The starting design is a 121-residue nanobody (VHH) that the modelling cannot place with any certainty on its target, a ferric uptake regulator family protein from Pedobacter. No binding measurements enter this account, and every structure and effect is a prediction.

Target sequence, possibly one domain of the protein: MKNNPPMLTAFTAPISIIDYTELIKEEIIDKIRIYCRSRRMLSSEKRTSIALRLFEVKDFIHPETLWMMLKKENINVSIGCVYTNLRLMEEAGVAISRIDGNRLTLYRIR

Starting nanobody: QVQLQESGGGLVQAGGSLRLSCAASGTIFGLGVRGWYRQAPGKEREFVAAILQSGRTKYADSVKGRFTISRDNAKNTVYLQMNSLKPEDTAVYYCAVIAYDLDTGELLAYWGQGTQVTVSS

Folding the sequences together gives this model.
């Protein structure tokens, strides 16, 4: 766990963080779309939901934990769908993974 | 650390044009968006335009059709072409880099010092 000072910038925080968050969400979706198009894969609202939820967590998370969060929000995806799409997001350069101390793969937005 | 250098501001008559430039130096990590904001006297800073790494652009409603954001990746520079300027466009214009810090997962905003644009009647 890294204990960095809050907001490690030399600049004052912007007036509306919401505008920046929405722009980053669009960048995530665009990168996934471009990757999927290059692989002739169809668009998916489920894939978009997984990606945006991962972005909102902002930390490394077990795929099973992410799946449970989506289920509580009535987003109907299988655990297999979550795993497949997290791997896809890493291939697309949108997510990164690491192995925790129990040899489980964790994912975070890149 | 990101350093932003703005140029191109000035005084112009209504209906005129200006082109702002923002050269960035330093390292930008993770997902990042380049953009422009502006702040008129006595008002809060507001969004003007952004360009995503994908090349997609976004504009505030008040500037659509008049302003164009573009970039030159070789020079690490973003431009704001401002046409059909109105007195209401008078403001300090700030370029911004919004980046996702891979190590902390935080959104970080880097700002330039601003360049004044004044549009006279």
């Amino acid at each position: 766990m890294k204990n960095n000072p809050p907001m490690l910038t030399a600049f004052t925080a912007p007036i509306s963080i919401i505008d920046y968050t929405e722009l980053i969400k669009e960048e995530i979706i665009d990168k996934i779309r471009i990757y999927c198009r290059s692989r002739r894969m169809l668009s998916s609202e489920k894939r978009t939901s997984i990606a945006l939820r991962l972005f909102e967590v902002k930390d490394f998370i077990h795929p099973e934990t992410l799946w449970m969060m989506l289920k509580k929000e009535n987003i109907n995806v299988s655990i297999g769908c979550v795993y497949t799409n997290l791997r896809l997001m890493e291939e697309a350069g949108v997510a990164i993974s690491r192995i925790d101390g129990n040899r489980l793969t964790l994912y975070r937005i890149r | 650390q990101v350093q932003l250098q703005e140029s191109g501001g000035g005084l112009v008559q209504a209906g005129g044009s200006l082109r702002l430039s923002c050269a960035a130096s330093g390292t930008i990590f993770g997902l990042g968006v380049r953009g422009w904001y502006r702040q008129a006297p006595g008002k809060e800073r507001e969004f003007v335009a952004a360009i995503l790494q994908s090349g997609r652009t976004k504009y505030a409603d008040s500037v659509k059709g008049r302003f164009t954001i573009s970039r030159d990746n070789a020079k690490n520079t973003v431009y704001l072409q401002m046409n059909s300027l109105k007195p209401e466009d008078t403001a300090v214009y700030y370029c911004a880099v919004i980046a996702y810090d891979l190590d902390t997962g935080e959104l970080l905003a880097y700002w330039g010092q601003g360049t004044q644009v004044t549009v006279s009647s």

Residues are numbered sequentially along each chain, not by an antibody scheme. Each design is made from, and compared with, the best one so far, called the parent sequence.

L31I/G32N, in CDR1, ranks higher than the start and becomes the parent sequence. The nanobody now has a defined position, with I31 against target I24, E27, I28 and V94 and its backbone hydrogen-bonded to that of target R110. N32 only grazes target I24 and E27. Isoleucine plausibly suits this mostly nonpolar patch, but the effects of the two changes cannot be separated.

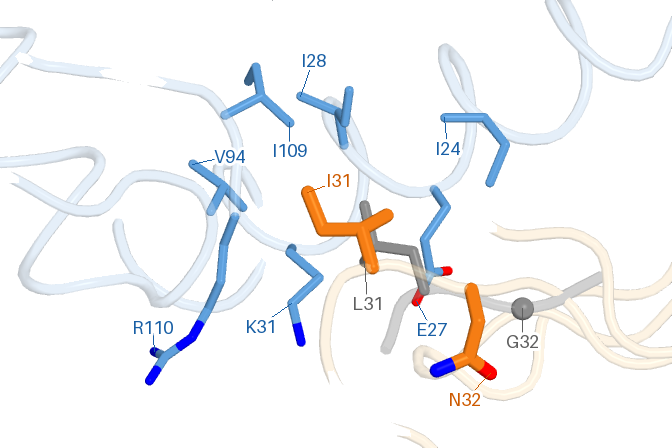
L31I/G32N near target I24, E27, I28 and V94, with old side chains gray, new ones orange and target residues blue. In every panel, a dashed line is a polar contact in that particular model; some don't hold up in repeat predictions, and the text doesn't count them.

L102A, in CDR3, is expected to enhance affinity and is carried forward. The leucine has no lasting contact, whereas the alanine rests on target R110 and makes a backbone hydrogen bond to target R108. The nanobody shifts, so that D103 forms a salt bridge with R108 and Y100 reaches target I109, while I31 loses its backbone bond. A smaller side chain may let the loop approach the target's strand.

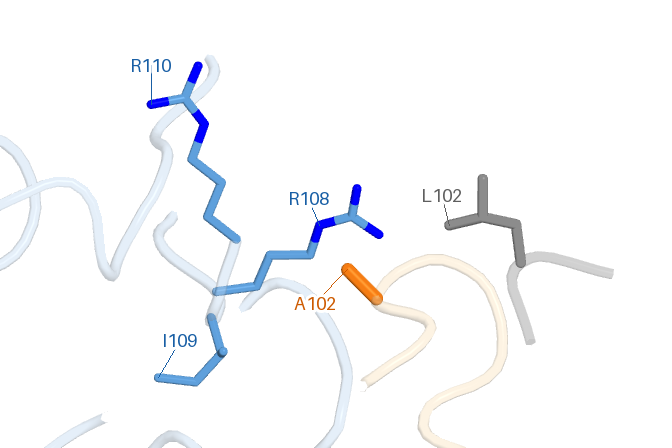
L102A beside target R108, I109 and R110, with the old binder laid onto the new pose.

With L107F, in CDR3, the modelled interaction gets much weaker. The leucine touches target M7, Y20, T21 and I24, and the phenylalanine keeps all but M7. The binder also moves, separating V33 from target E27, A50 from target L23 and L52 from target E26. The rigid ring is probably too bulky to fit without disturbing the packing along the helix.

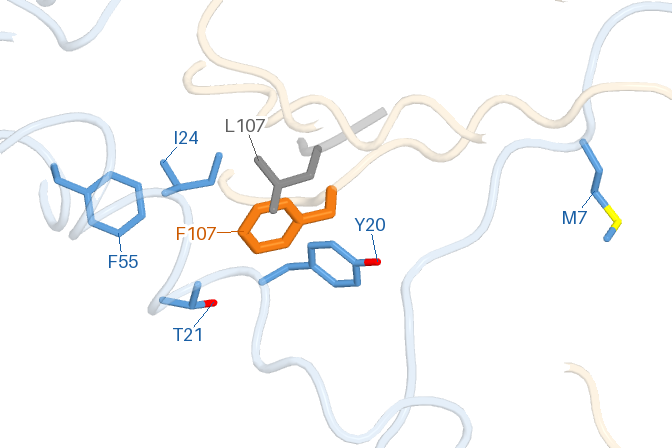
L107F among target M7, Y20, T21, I24 and F55.

I31Q is inferior by the score. The glutamine still lies against target I24 and I28 and adds hydrogen bonds to target K31 and the R110 backbone, but gives up the isoleucine's contacts with E27 and V94. An amide must shed water to enter an interface, and the new bonds may not repay that cost and the lost packing.

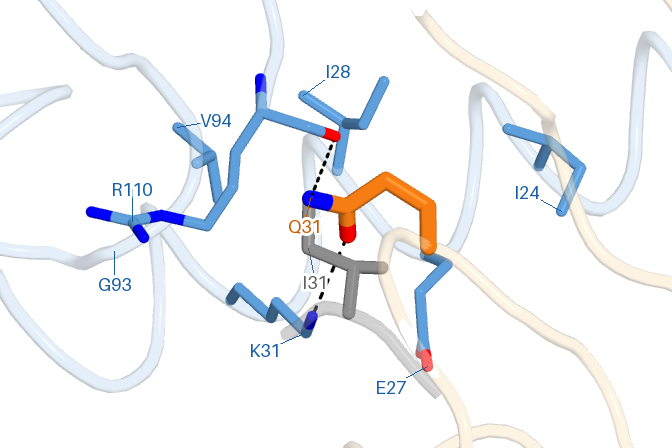
I31Q with target I24, I28, K31 and R110.

For S54N, in CDR2, the predicted effect is strongly negative. Serine and asparagine both hydrogen-bond to target D30 and sit against D30 and I34. Elsewhere, binder I31 gains contact with target K31 and binder R56 with D30. These contacts do not explain the large drop.

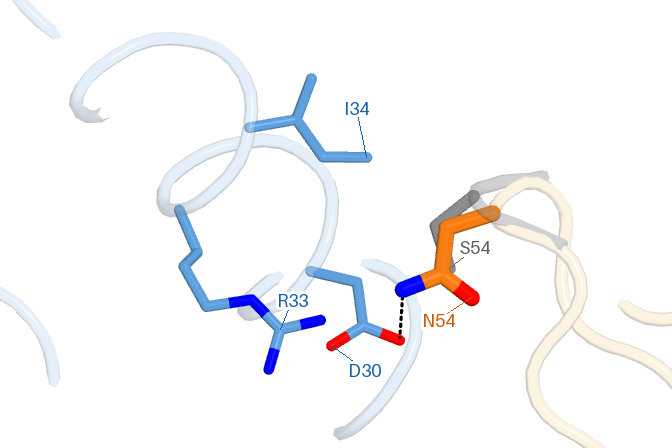
S54N next to target D30, R33 and I34.

S54L/L108Y ranks lower than the parent sequence. Leucine at 54 touches target D30, K31 and I34, but has no hydroxyl to keep the hydrogen bond to D30. In CDR3, Y108 lies on target P5 and M7, where the old leucine only brushes M7, and the binder shifts. Placing a nonpolar group against a carboxylate may be costly, though neither change is tested alone.

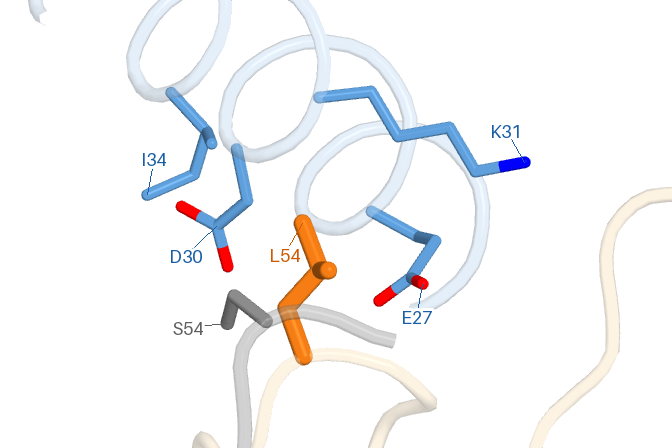
S54L beside target E27, D30, K31 and I34.

I31W/Q53Y is expected to reduce affinity. The tryptophan keeps the isoleucine's partners, extends to target K31 and I109, and hydrogen-bonds to the target's R110 backbone. In CDR2, Y53 retains the backbone bond to target E27 but leans on I34 instead of E27. As the binder moves, A50, I98 and Y100 each lose some packing, which suggests that the large rings fit at the expense of other positions.

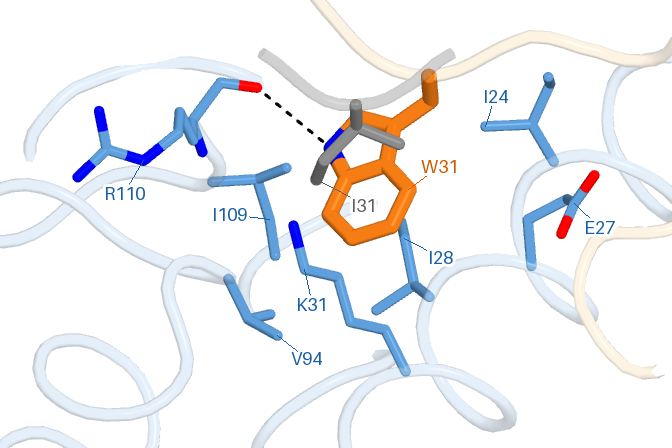
I31W amid target I24, I28, K31, V94, I109 and R110.

Y100K/L107I, both in CDR3, ranks about level with the parent sequence, which is retained. The tyrosine lies against target I24, F55 and I109, while the lysine only skims F55, V57 and I109. Isoleucine at 107 keeps target Y20 and I24 and trades M7 and T21 for F55. The pose changes, and binder A102 and D103 lose their bonds to target R108. The changes may offset each other, or each may matter little.

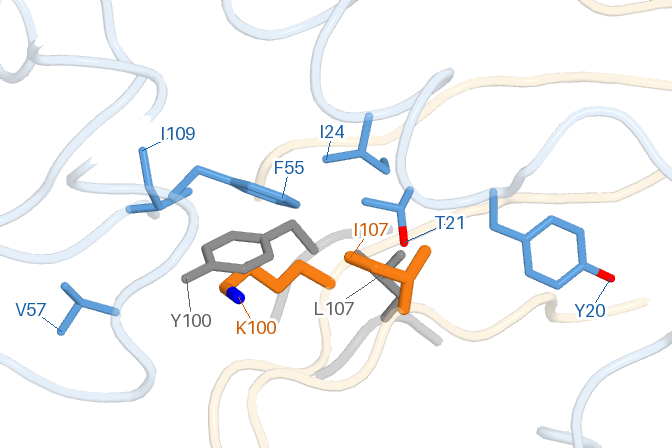
Y100K/L107I near target Y20, I24, F55 and I109, with the old binder superimposed on the new pose.

I98W, in CDR3, makes the modelled interaction weaker. The isoleucine spans target Y20 and I24. The tryptophan stays on Y20 and hydrogen-bonds to it, but touches L23 in place of I24 as the nanobody shifts. A compact aliphatic side chain seems to fit these neighbouring helical turns better than a broad indole.

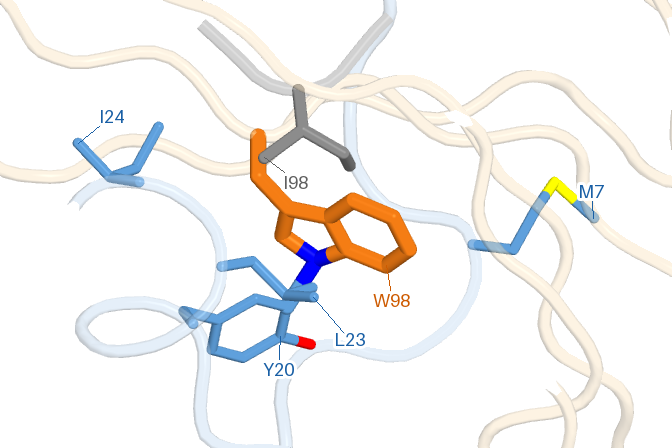
I98W with target M7, Y20, L23 and I24.

The predicted effect of I98V/A102M is negative. Valine, one carbon smaller than isoleucine, keeps target Y20 but no longer reaches I24. Methionine spreads over target F55, K58, R108 and I109, yet lacks the alanine's backbone bond to R108 and its contact with R110. The binder moves as well, and either change could be responsible.

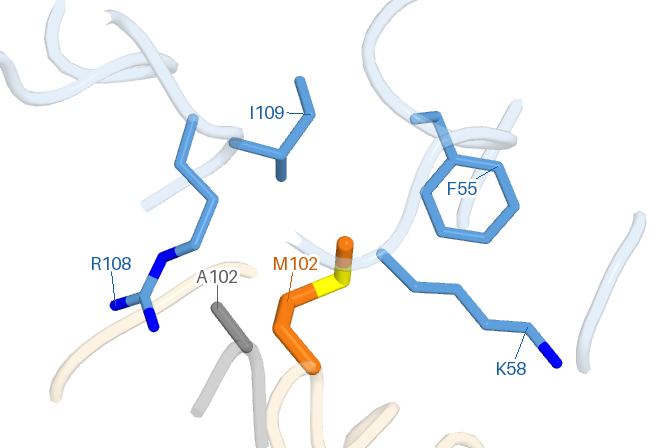
A102M near target F55, K58, R108 and I109, with the old binder overlaid on the new pose.

Y110N leaves the predicted affinity essentially unchanged and is not adopted. Neither tyrosine nor asparagine at this CDR3 position makes a persistent contact with the target, which is probably why such different side chains fare alike.

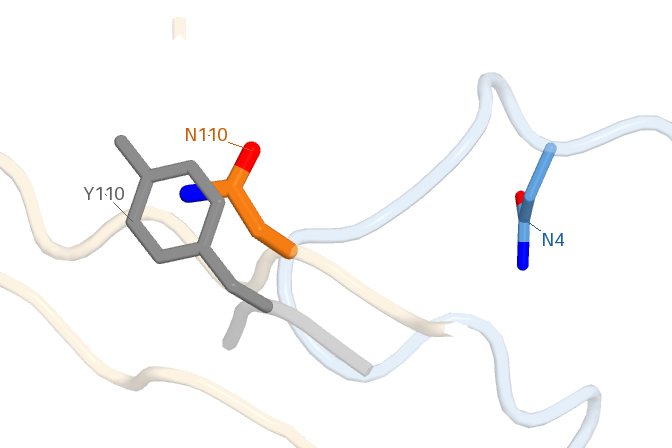
Y110N shown with target N4.

Y100N is comparable by the score, so the parent sequence stays. The tyrosine's packing against target I24, F55 and I109 gives way to a hydrogen bond from the asparagine to the target's R110 backbone. In the shifted pose, binder I31 regains its own backbone bond to R110, while D103 loses its salt bridge with target R108. Gains and losses appear to balance, so an aromatic ring at 100 looks dispensable.

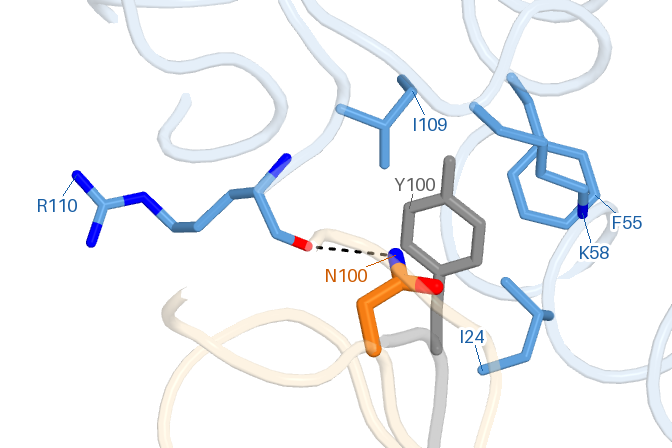
Y100N beside target I24, F55, I109 and R110.

L52I, in CDR2, ranks lower. The leucine lies across target E26 and D30, whereas the isoleucine meets L23, E26 and E27. The nanobody shifts, with V33 and Q53 losing their packing on target E27 and A50 leaving target L23. The two side chains are isomers, so the likely cause is shape, with branching next to the backbone changing how the loop sits on the helix.

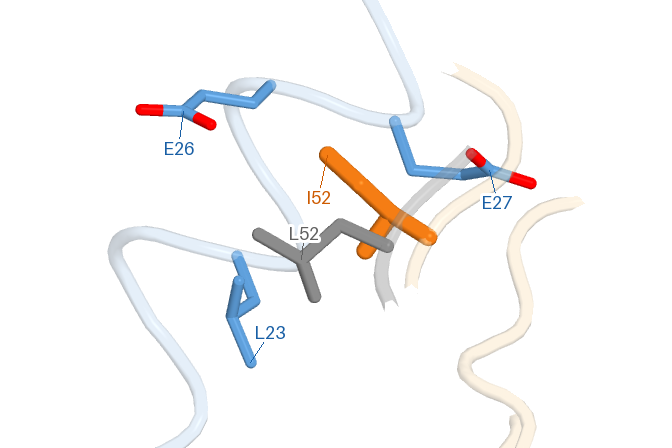
L52I near target L23, E26 and E27, with the old binder laid onto the new pose.

L107V is superior by the score and becomes the parent sequence. Valine keeps the leucine's contacts with target Y20, T21 and I24 and exchanges M7 for F55, without displacing the binder. Taken with the phenylalanine result, this suggests a tight hydrophobic site that a small branched side chain fills without strain.

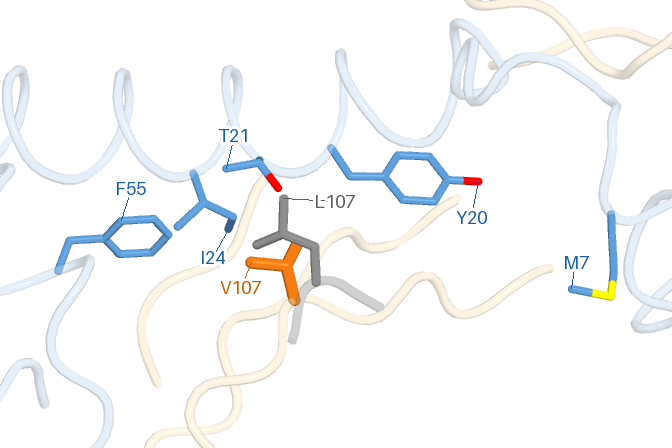
L107V among target M7, Y20, T21, I24 and F55.

I98P is expected to reduce affinity sharply. Proline touches target Y20 but loses I24, as do tryptophan and valine at this position. The binder moves, L52 parts from target D30, and Q53 loses a hydrogen bond to target K31. Proline also restricts the backbone and has no amide hydrogen, so distortion at the base of CDR3 may account for the size of the loss.

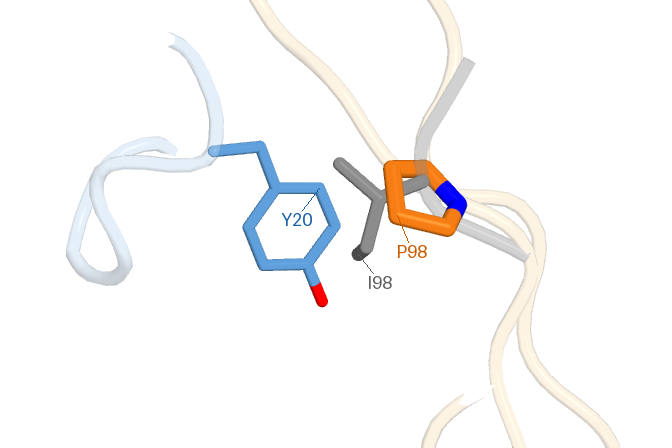
I98P beside target Y20, with the old binder superimposed on the new pose.

With I31F/S54D, the modelled interaction gets weaker. The phenylalanine keeps target E27 and I28 and adds K31, V94 and I109, but leaves I24. The aspartate still touches target I34, but puts a negative charge beside target D30, where the serine makes a hydrogen bond. The pose shifts, taking V107 off target F55. Repulsion is a plausible contributor, though its share cannot be told from that of the ring.

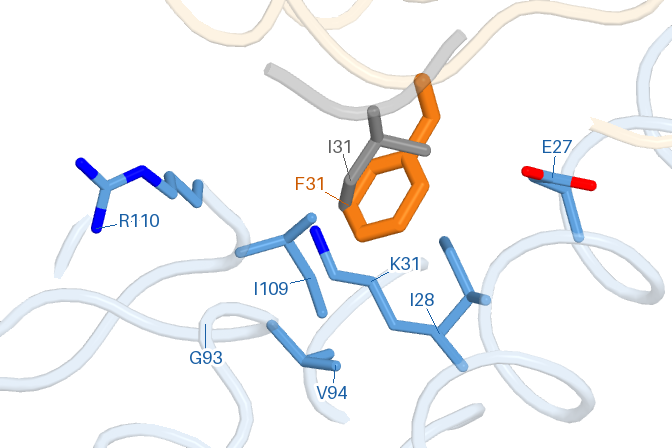
I31F with target E27, I28, K31, V94 and I109.

A102L, which restores the starting residue, ranks lower. Here the leucine keeps both the backbone bond to target R108 and the contact with R110. The losses fall on its neighbours, as D103 gives up the salt bridge with R108 and Y100 comes off target I24. This agrees with L102A and suggests that alanine helps by letting the surrounding loop settle.

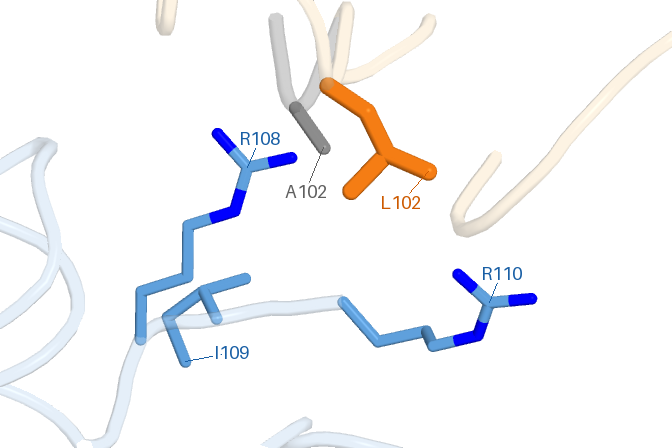
A102L next to target R108, I109 and R110.

The best design overall is L31I/G32N/L102A/L107V, which ranks far higher than the start and has a confidently predicted interface.

Final nanobody: QVQLQESGGGLVQAGGSLRLSCAASGTIFGINVRGWYRQAPGKEREFVAAILQSGRTKYADSVKGRFTISRDNAKNTVYLQMNSLKPEDTAVYYCAVIAYDADTGEVLAYWGQGTQVTVSS

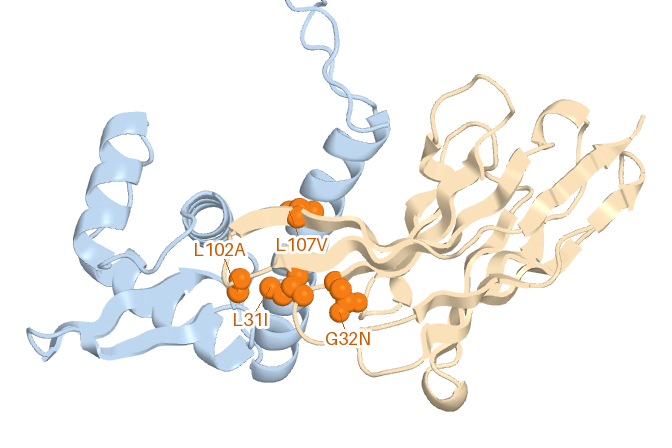
The whole final complex, with the target pale blue, the binder pale orange and the side chains that differ from the start as orange spheres.

The predictions favor a binder that covers the target's helical surface from Y20 to I34 with compact aliphatic side chains. Binder I31 lies on target I24, E27 and I28, I98 spans target Y20 and I24, and V107 fits against target Y20, T21, I24 and F55. Binder Y37, A109 and W111 also gather around target Y20, while V33 and A50 cover target L23.

Along the charged part of the helix, the preference is for leucine at binder position 52 and a small hydrogen-bonding serine at 54. Nearby, binder Q53 hydrogen-bonds to target E27 and K31, and binder R56 and K58 form salt bridges with target D30 and E26 respectively. At the target's C-terminal end, the predictions favor alanine at binder position 102, with the neighbouring D103 paired to target R108. Binder positions 100 and 110 both tolerate asparagine.

The changes to avoid, by these predictions, are phenylalanine at 107, tryptophan or proline at 98, glutamine at 31, isoleucine at 52, asparagine at 54 and leucine at 102. Aromatic rings at 31, leucine or aspartate at 54, valine at 98 and methionine at 102 are also suspect, though seen only in paired changes. Extra contacts at a single position are a poor guide, since they often come with lost packing elsewhere along the helix.